Target, SseB protein N-terminal domain-containing protein from Streptosporangiaceae: MSDIPLFVPIRIGASFLSLRLFRTPSGTRTAVAFSSSARLAEVLGAEQPWTRISEPGLRGLLQDLGVVGVVVDPTVTPVQRVA

Starting minibinder: MSEEELEKLFKELGFSVRRIEAGKYPIIIIKDKNGRNKLPIHIPGNKLIVVGNKDFRISREELFIILKAILGERFSEEKIEKIVDELLEYLKEQ

Structure prediction before any mutation:
Amino acid sequence: MSDIPLFVPIRIGASFLSLRLFRTPSGTRTAVAFSSSARLAEVLGAEQPWTRISEPGLRGLLQDLGVVGVVVDPTVTPVQRVA
Amino acid sequence: MSEEELEKLFKELGFSVRRIEAGKYPIIIIKDKNGRNKLPIHIPGNKLIVVGNKDFRISREELFIILKAILGERFSEEKIEKIVDELLEYLKEQ
Repeated sequence: MSDIPLFVPIRIGASFLSLRLFRTPSGTRTAVAFSSSARLAEVLGAEQPWTRISEPGLRGLLQDLGVVGVVVDPTVTPVQRVA
Repeated sequence: MSEEELEKLFKELGFSVRRIEAGKYPIIIIKDKNGRNKLPIHIPGNKLIVVGNKDFRISREELFIILKAILGERFSEEKIEKIVDELLEYLKEQ
């Protein structure tokens, strides 16, 4: 099975990057990912930076961090992460 | 530094580390003394991508020692100190 990469939104900081996470209406953390950069840009905007991560890599990064799941190719933006 | 040397250093500080082979670049996960994941780090090339957890209790000195061991071949000490300071602020905001 080939490792098809996912496109995952990030925040660009001065010294490092971080994954941009979102919150469900109940306040729990969730991650979103996209099958293409074009789909990411349609939902999150053309200015949203992203990185490519395999699905196993993304799930490994999120393991045990209270992230309830990964939504692939959402059609609308989930609730914004509270800063 | 070898994976074995990293494990010994982390154990002496009261932390553990796990490496996940999930694609082209490894993911390094810093765990607390209870084995809970606290700071996963993905290092694709010369980039540093993190996902933080505000429950991670670590001193500045401990974080510097850990990150110098992981990143010392890639970044100067001055850069690592900046990463440490910014990461501590980031973790408080999570």

All structures and changes in binding described here were predicted by computer, not measured at the bench.

## Mutant 1

Leu48→Thr + Lys79→Val ranked worse than the starting design. Binder Leu48, in strand 4, had formed a backbone hydrogen bond with target Leu17, while Lys79, in helix 3, had no lasting contact. The mutant could not be placed reliably on the target, and neither replacement could be blamed alone.

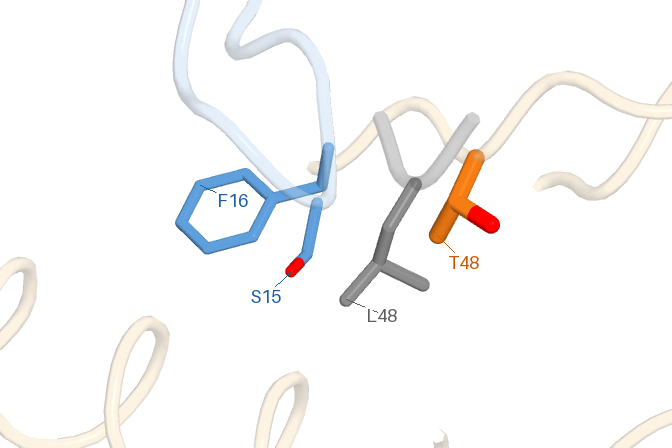
Leu48→Thr near target Ser15 and Phe16, with the old side chain gray, the new one orange and target residues blue. Dashes in these pictures mark polar contacts in a single prediction; a bond that most other predictions lack is treated as absent in the text.

## Mutant 2

Lys79→Glu alone left the ranking essentially unchanged. Neither side chain engaged the target steadily. This tolerance of charge reversal cast suspicion on position 48 in the first mutant, although valine at 79 remained untested alone.

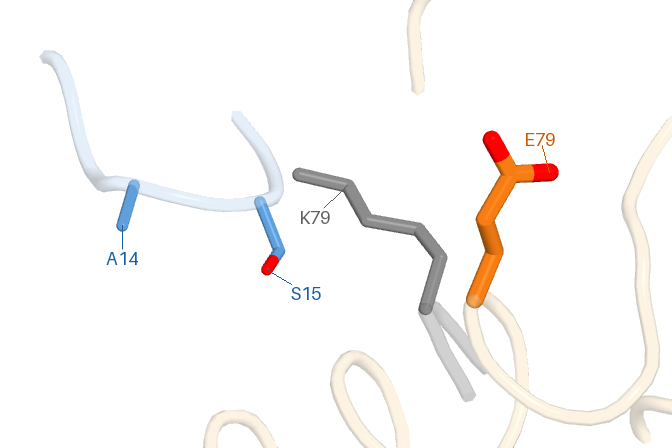
Lys79→Glu near target Ala14 and Ser15.

## Mutant 3

Asn37→Arg was computed to be neutral. This binder loop position had no persistent contact before or after. Elsewhere, binder Lys47 gained a hydrogen bond to target Thr51, while binder Ile49 and Val51 lost contact with target Leu19 and Leu62, respectively.

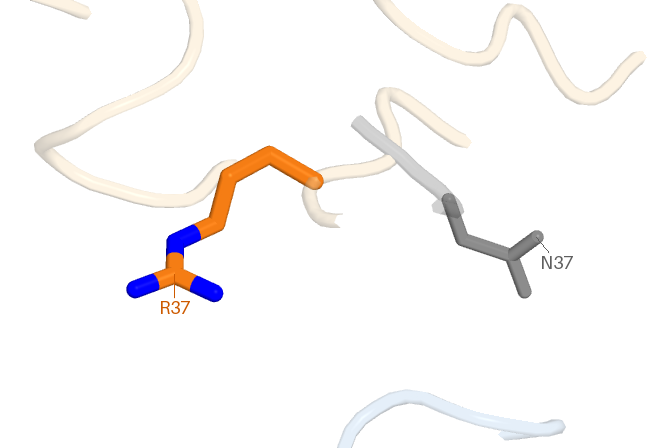
Asn37→Arg, with the old binder laid onto the new pose and no target residue close enough to draw.

## Mutant 4

Val50→Gln + Lys79→Arg was predicted to bind more weakly. Binder Val50, in strand 4, had rested against target Phe16 and Ser18 and paired its backbone with Leu17 and Leu19. Glutamine kept the pairing and the Phe16 contact and hydrogen-bonded to Ser18; Arg79 stayed unengaged.

Despite some gains elsewhere, binder Ile49, Gly52 and Tyr90 lost their respective contacts with target Leu19, Arg29 and Phe16. A long polar side chain probably fitted less well than valine, a natural strand former, though it was not tested alone.

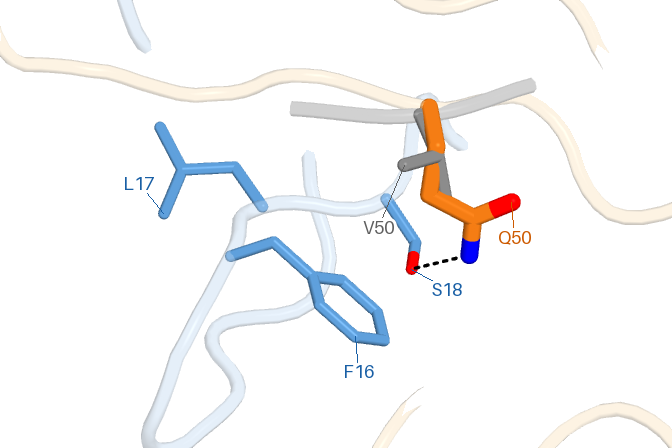
Val50→Gln beside target Phe16, Leu17 and Ser18.

## Mutant 5

Ile49→Thr was computed to be unfavorable. From strand 4, the isoleucine had lain against target Leu17 and Leu19; with threonine, the binder's placement became uncertain. Both side chains are β-branched, so the likely cost was the loss of hydrophobic bulk against the two leucines.

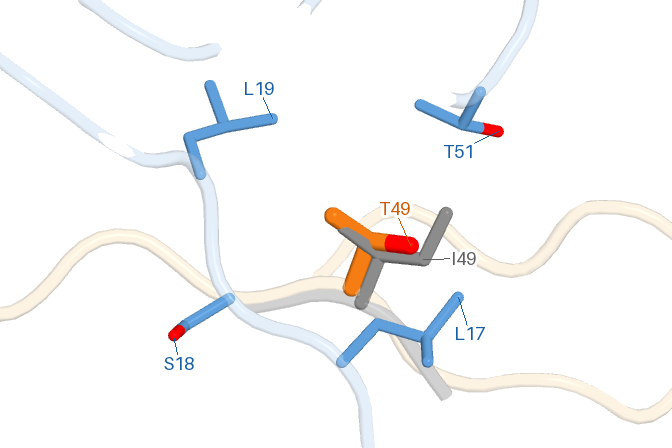
Ile49→Thr with target Leu17, Ser18, Leu19 and Thr51.

## Mutant 6

Ile83→Met ranked worse. Binder Ile83, in helix 3, had only grazed target Ser15 and Phe16, yet methionine left no dependable model of the complex. Such light contacts hardly explained the result; isoleucine's shape may have helped seat the helix within the binder.

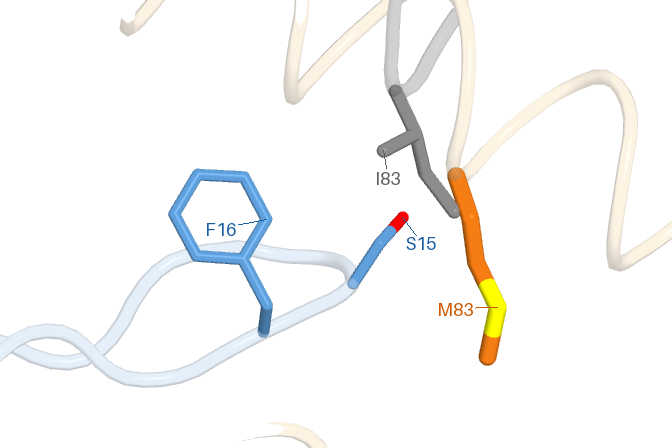
Ile83→Met near target Ser15 and Phe16.

## Mutant 7

Glu93→Lys made little difference to predicted binding. Neither residue, near the end of helix 3, held a steady contact in this comparison. Binder Lys38 gained a hydrogen bond to the backbone of target Gln63, and binder Val51 lost contact with target Leu62.

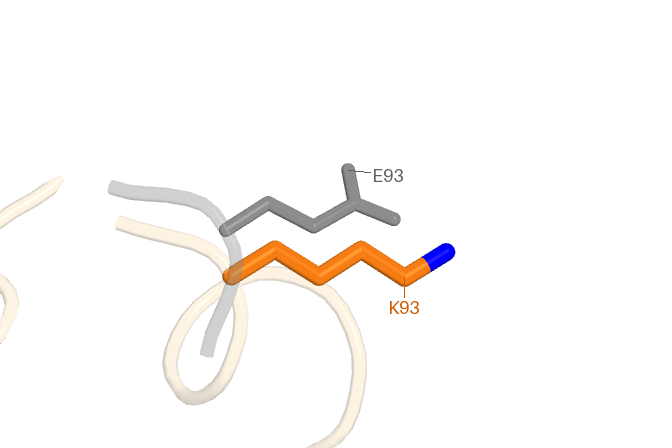
Glu93→Lys, with no target residue close enough to draw.

## Mutant 8

With Ile83→Tyr, the binder was predicted to bind more weakly. The light touch on target Ser15 and Phe16 again gave way to an unreliable complex. Since both a flexible chain and an aromatic ring fared poorly, the site seemed to need a compact, branched shape.

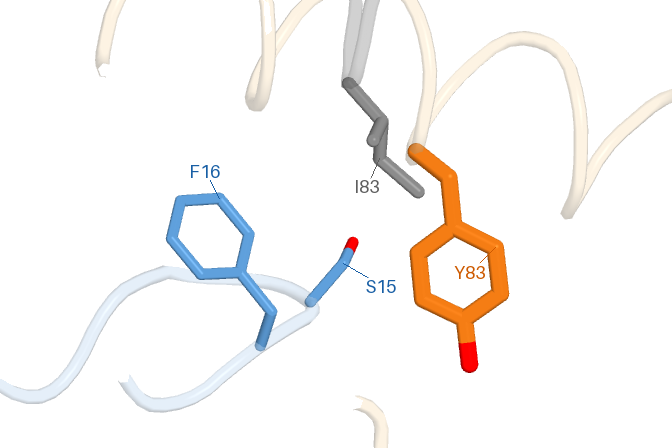
Ile83→Tyr near target Ser15 and Phe16.

## Mutant 9

Leu48→Tyr was computed to be unfavorable, and the model could not settle on a binding arrangement. Leucine's hydrogen bond to target Leu17 had used only its backbone, so any side-chain effect was probably indirect. Tyrosine, like threonine earlier, may have unsettled a strand position suited to an aliphatic residue.

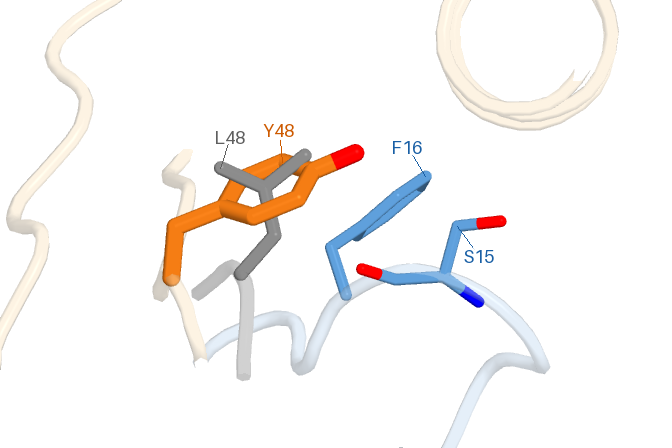
Leu48→Tyr near target Ser15 and Phe16.

## Mutant 10

Val50→Trp ranked below the starting design, which remained the running best. Valine had fitted against target Phe16 and Ser18 amid the backbone pairing, whereas tryptophan gave no trustworthy complex. Together with the glutamine mutant, this suggested little room for longer side chains.

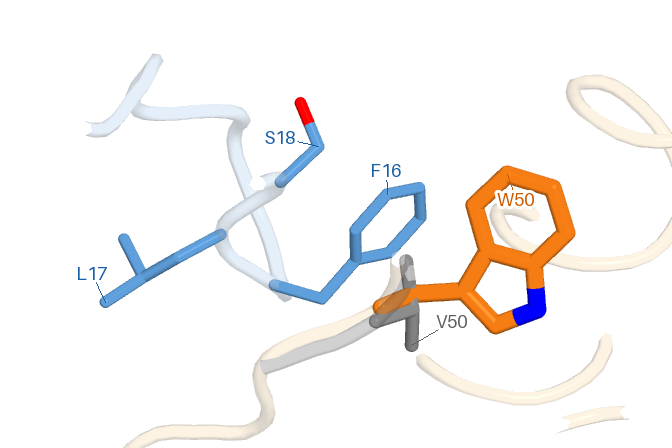
Val50→Trp beside target Phe16, Leu17 and Ser18.

## Mutant 11

Leu6→Lys + Lys47→Gln was predicted to bind more tightly and became the running best. Position 6, in helix 1, had no regular contact either way. In strand 4, Lys47 had been similarly unengaged, while the uncharged Gln47 brushed target Leu17 and Thr51. Binder Ile27 lost contact with target Leu61. These small shifts did not explain the gain, and both replacements were carried forward without separate credit.

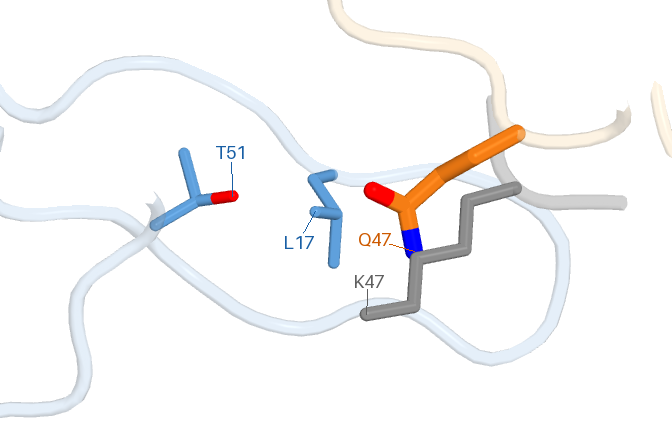
Lys47→Gln near target Leu17 and Thr51.

## Mutant 12

Gly23→Ala ranked level with the running best. In this binder loop, glycine had skimmed target Pro56, and alanine also lightly reached Ser54 and Gly57. Binder Ile49 lost contact with target Leu19. The extra methyl group apparently fitted but added little, and was not kept.

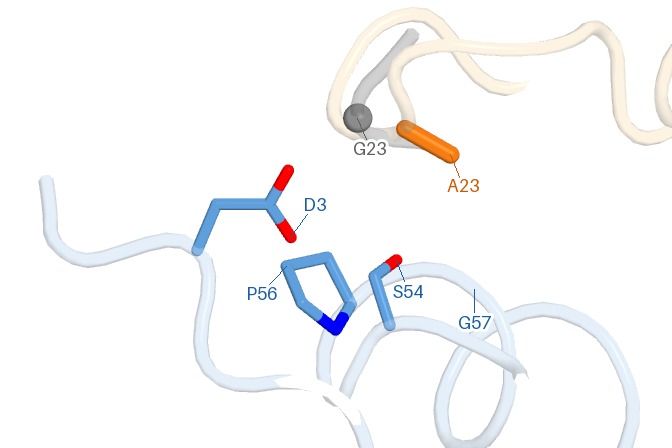
Gly23→Ala with target Asp3, Ser54, Pro56 and Gly57.

## Mutant 13

Leu48→Val + Lys82→Leu was computed to be neutral and was set aside. Val48 preserved the backbone bond to target Leu17 and added contact with Phe16. Position 82, in helix 3, only grazed target Ser15 with either residue. Binder Glu86 gained contact with target Gly13, while binder Ile49 left target Leu19 and binder Glu93 lost a salt bridge that the running best made with target Arg11.

Valine resembles threonine in shape but lacks the hydroxyl, so its tolerance here supported an aliphatic preference at 48.

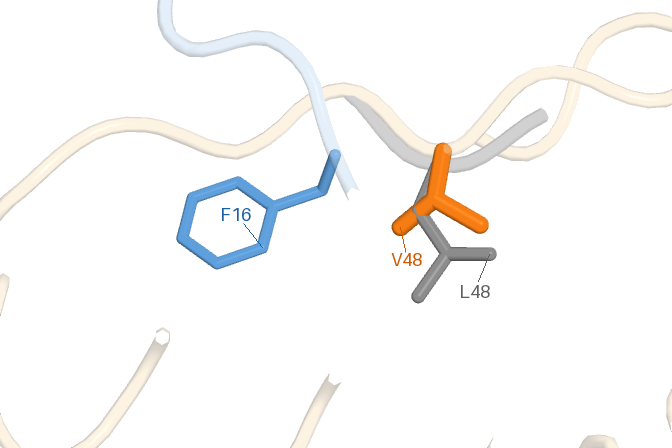
Leu48→Val beside target Phe16.

## Mutant 14

Val51→Gly ranked worse than the running best. This strand 4 valine had nestled among target Leu19, Leu61, Leu62 and Leu65; glycine retained only faint contact with Leu61 and Leu65. The backbone bond between binder Val50 and target Leu19 also disappeared. Removing the side chain probably both emptied a hydrophobic pocket and loosened the strand.

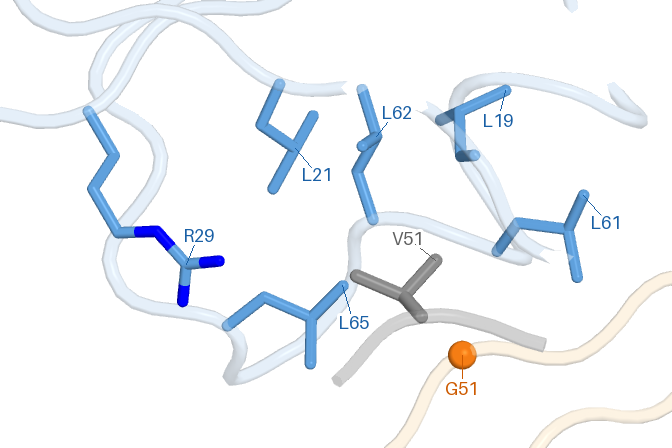
Val51→Gly among target Leu19, Leu21, Arg29, Leu61, Leu62 and Leu65.

## Mutant 15

Pro40→Asn was predicted to bind far more tightly and became the running best. In strand 3, proline had leaned on target Leu61 and Leu65. Asparagine kept both contacts and added hydrogen bonds to the backbone of Leu61 and Gln63, at the end of a target helix. Its amide can donate to the carbonyls typically exposed at such an end, which proline cannot, and this probably drove the gain.

Binder Ile27 and Ile29 also gained contact with target Leu61 and Gln63, respectively. Binder Lys38 lost a salt bridge with target Asp64, and binder Ile49 lost contact with target Leu19.

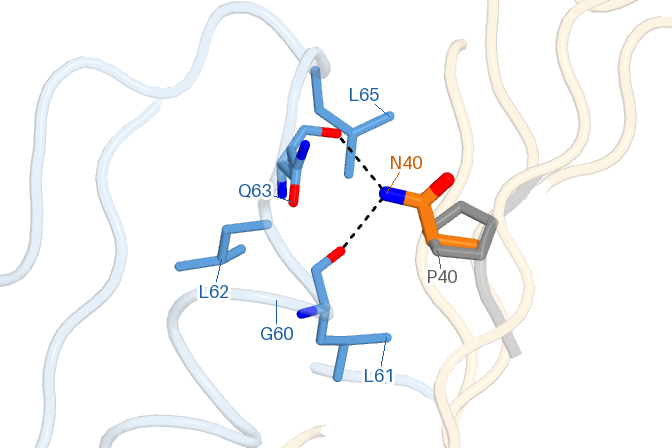
Pro40→Asn with target Gly60, Leu61, Leu62, Gln63 and Leu65.

## Mutant 16

Ile29→Glu left the ranking about where it was and was not retained. The strand 2 isoleucine had touched target Gln63, whereas glutamate found no stable partner. Binder Asn40 lost its bond to Gln63 and its contact with target Leu65, but binder Ile49 and Val51 regained target Leu19 and Leu62, perhaps compensating.

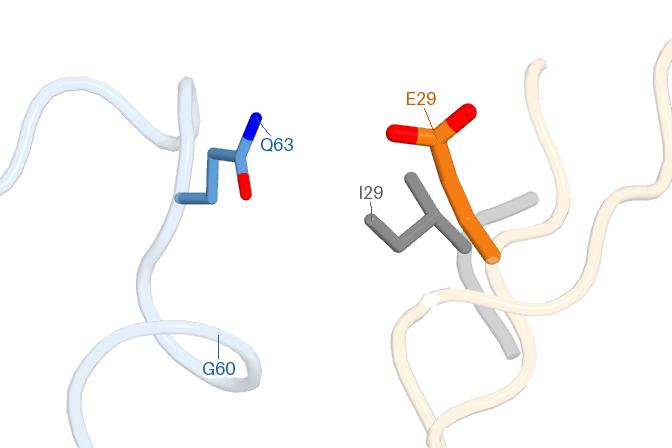
Ile29→Glu near target Gly60 and Gln63.

## Mutant 17

Lys38→Ala was computed to be favorable and joined the running best. In strand 3, lysine had lain against target Asp64 and Leu65; alanine touched only Asp64, and binder Asn40 also lost Leu65. However, binder Arg18 gained a hydrogen bond to target Gln63, while binder Ile20 and Lys31 reached target Gly60 and Asp64, respectively. Trimming a long side chain that no longer made its salt bridge may have let the sheet settle closer.

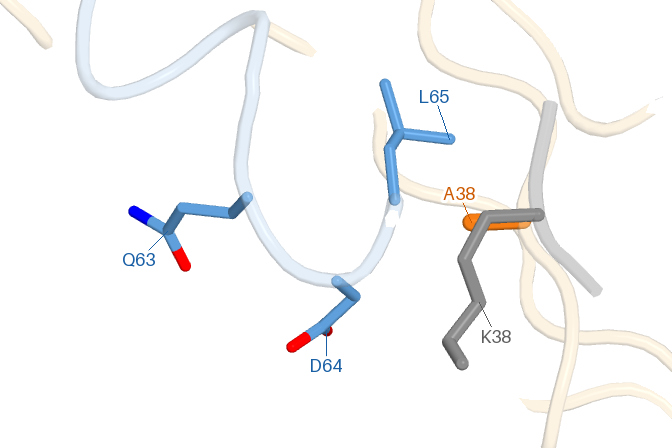
Lys38→Ala near target Gln63, Asp64 and Leu65.

## Mutant 18

Pro44→Gln ranked better and was kept. Neither residue at this strand 3 position made sustained contact, and binder Ala22 lost contact with target Pro56. The contacts offered no explanation, though replacing proline may have eased the strand's backbone.

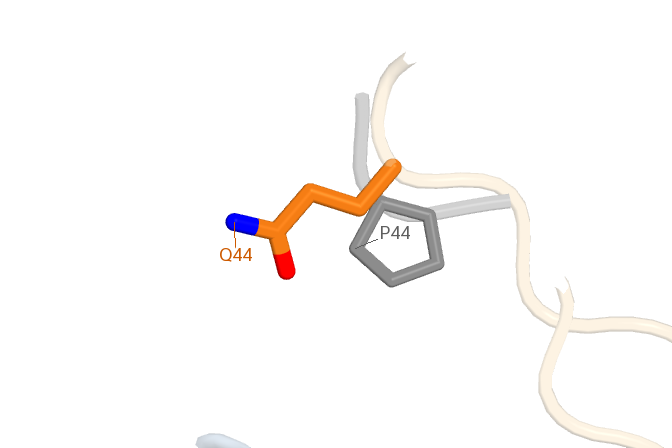
Pro44→Gln, with no target residue close enough to draw.

## The final design

The best design overall carried Leu6→Lys + Lys38→Ala + Pro40→Asn + Pro44→Gln + Lys47→Gln. It ranked far better than the start, with a confidently predicted interface.

Final sequence: MSEEEKEKLFKELGFSVRRIEAGKYPIIIIKDKNGRNALNIHIQGNQLIVVGNKDFRISREELFIILKAILGERFSEEKIEKIVDELLEYLKEQ

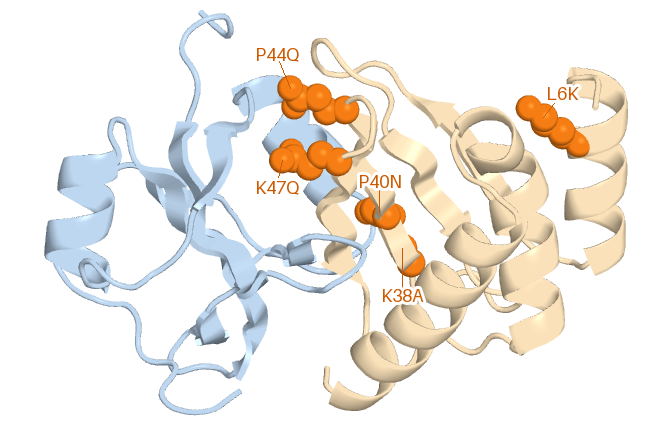
The final complex, with the target pale blue, the binder pale orange and side chains that differ from the start as orange spheres.

## What the target wants

The predictions favored a binder strand whose backbone, at positions 48 and 50, paired with target Leu17 and Leu19. Along it, they favored an aliphatic residue at 48, compact valine at 50, and hydrophobic Ile49 and Val51 against the target's leucines. Binder helix 3 covered target Ser15 and Phe16 through Glu86, Leu87 and Tyr90, which were never varied, with isoleucine preferred at 83.

The largest predicted gain came from asparagine at binder position 40, bonding to the backbone at the end of the target's helix. A small residue at 38 was also favored, and in the final model binder Arg18 and Lys31 formed salt bridges with target Asp64. Glutamine at 44 and the Lys6 and Gln47 pair helped for unclear reasons.

The predictions argued against tyrosine at 48, methionine or tyrosine at 83, longer side chains at 50, and stripping hydrophobic bulk from 49 or 51. Changing the charge at binder positions 29, 37, 79 or 93 offered no computed benefit.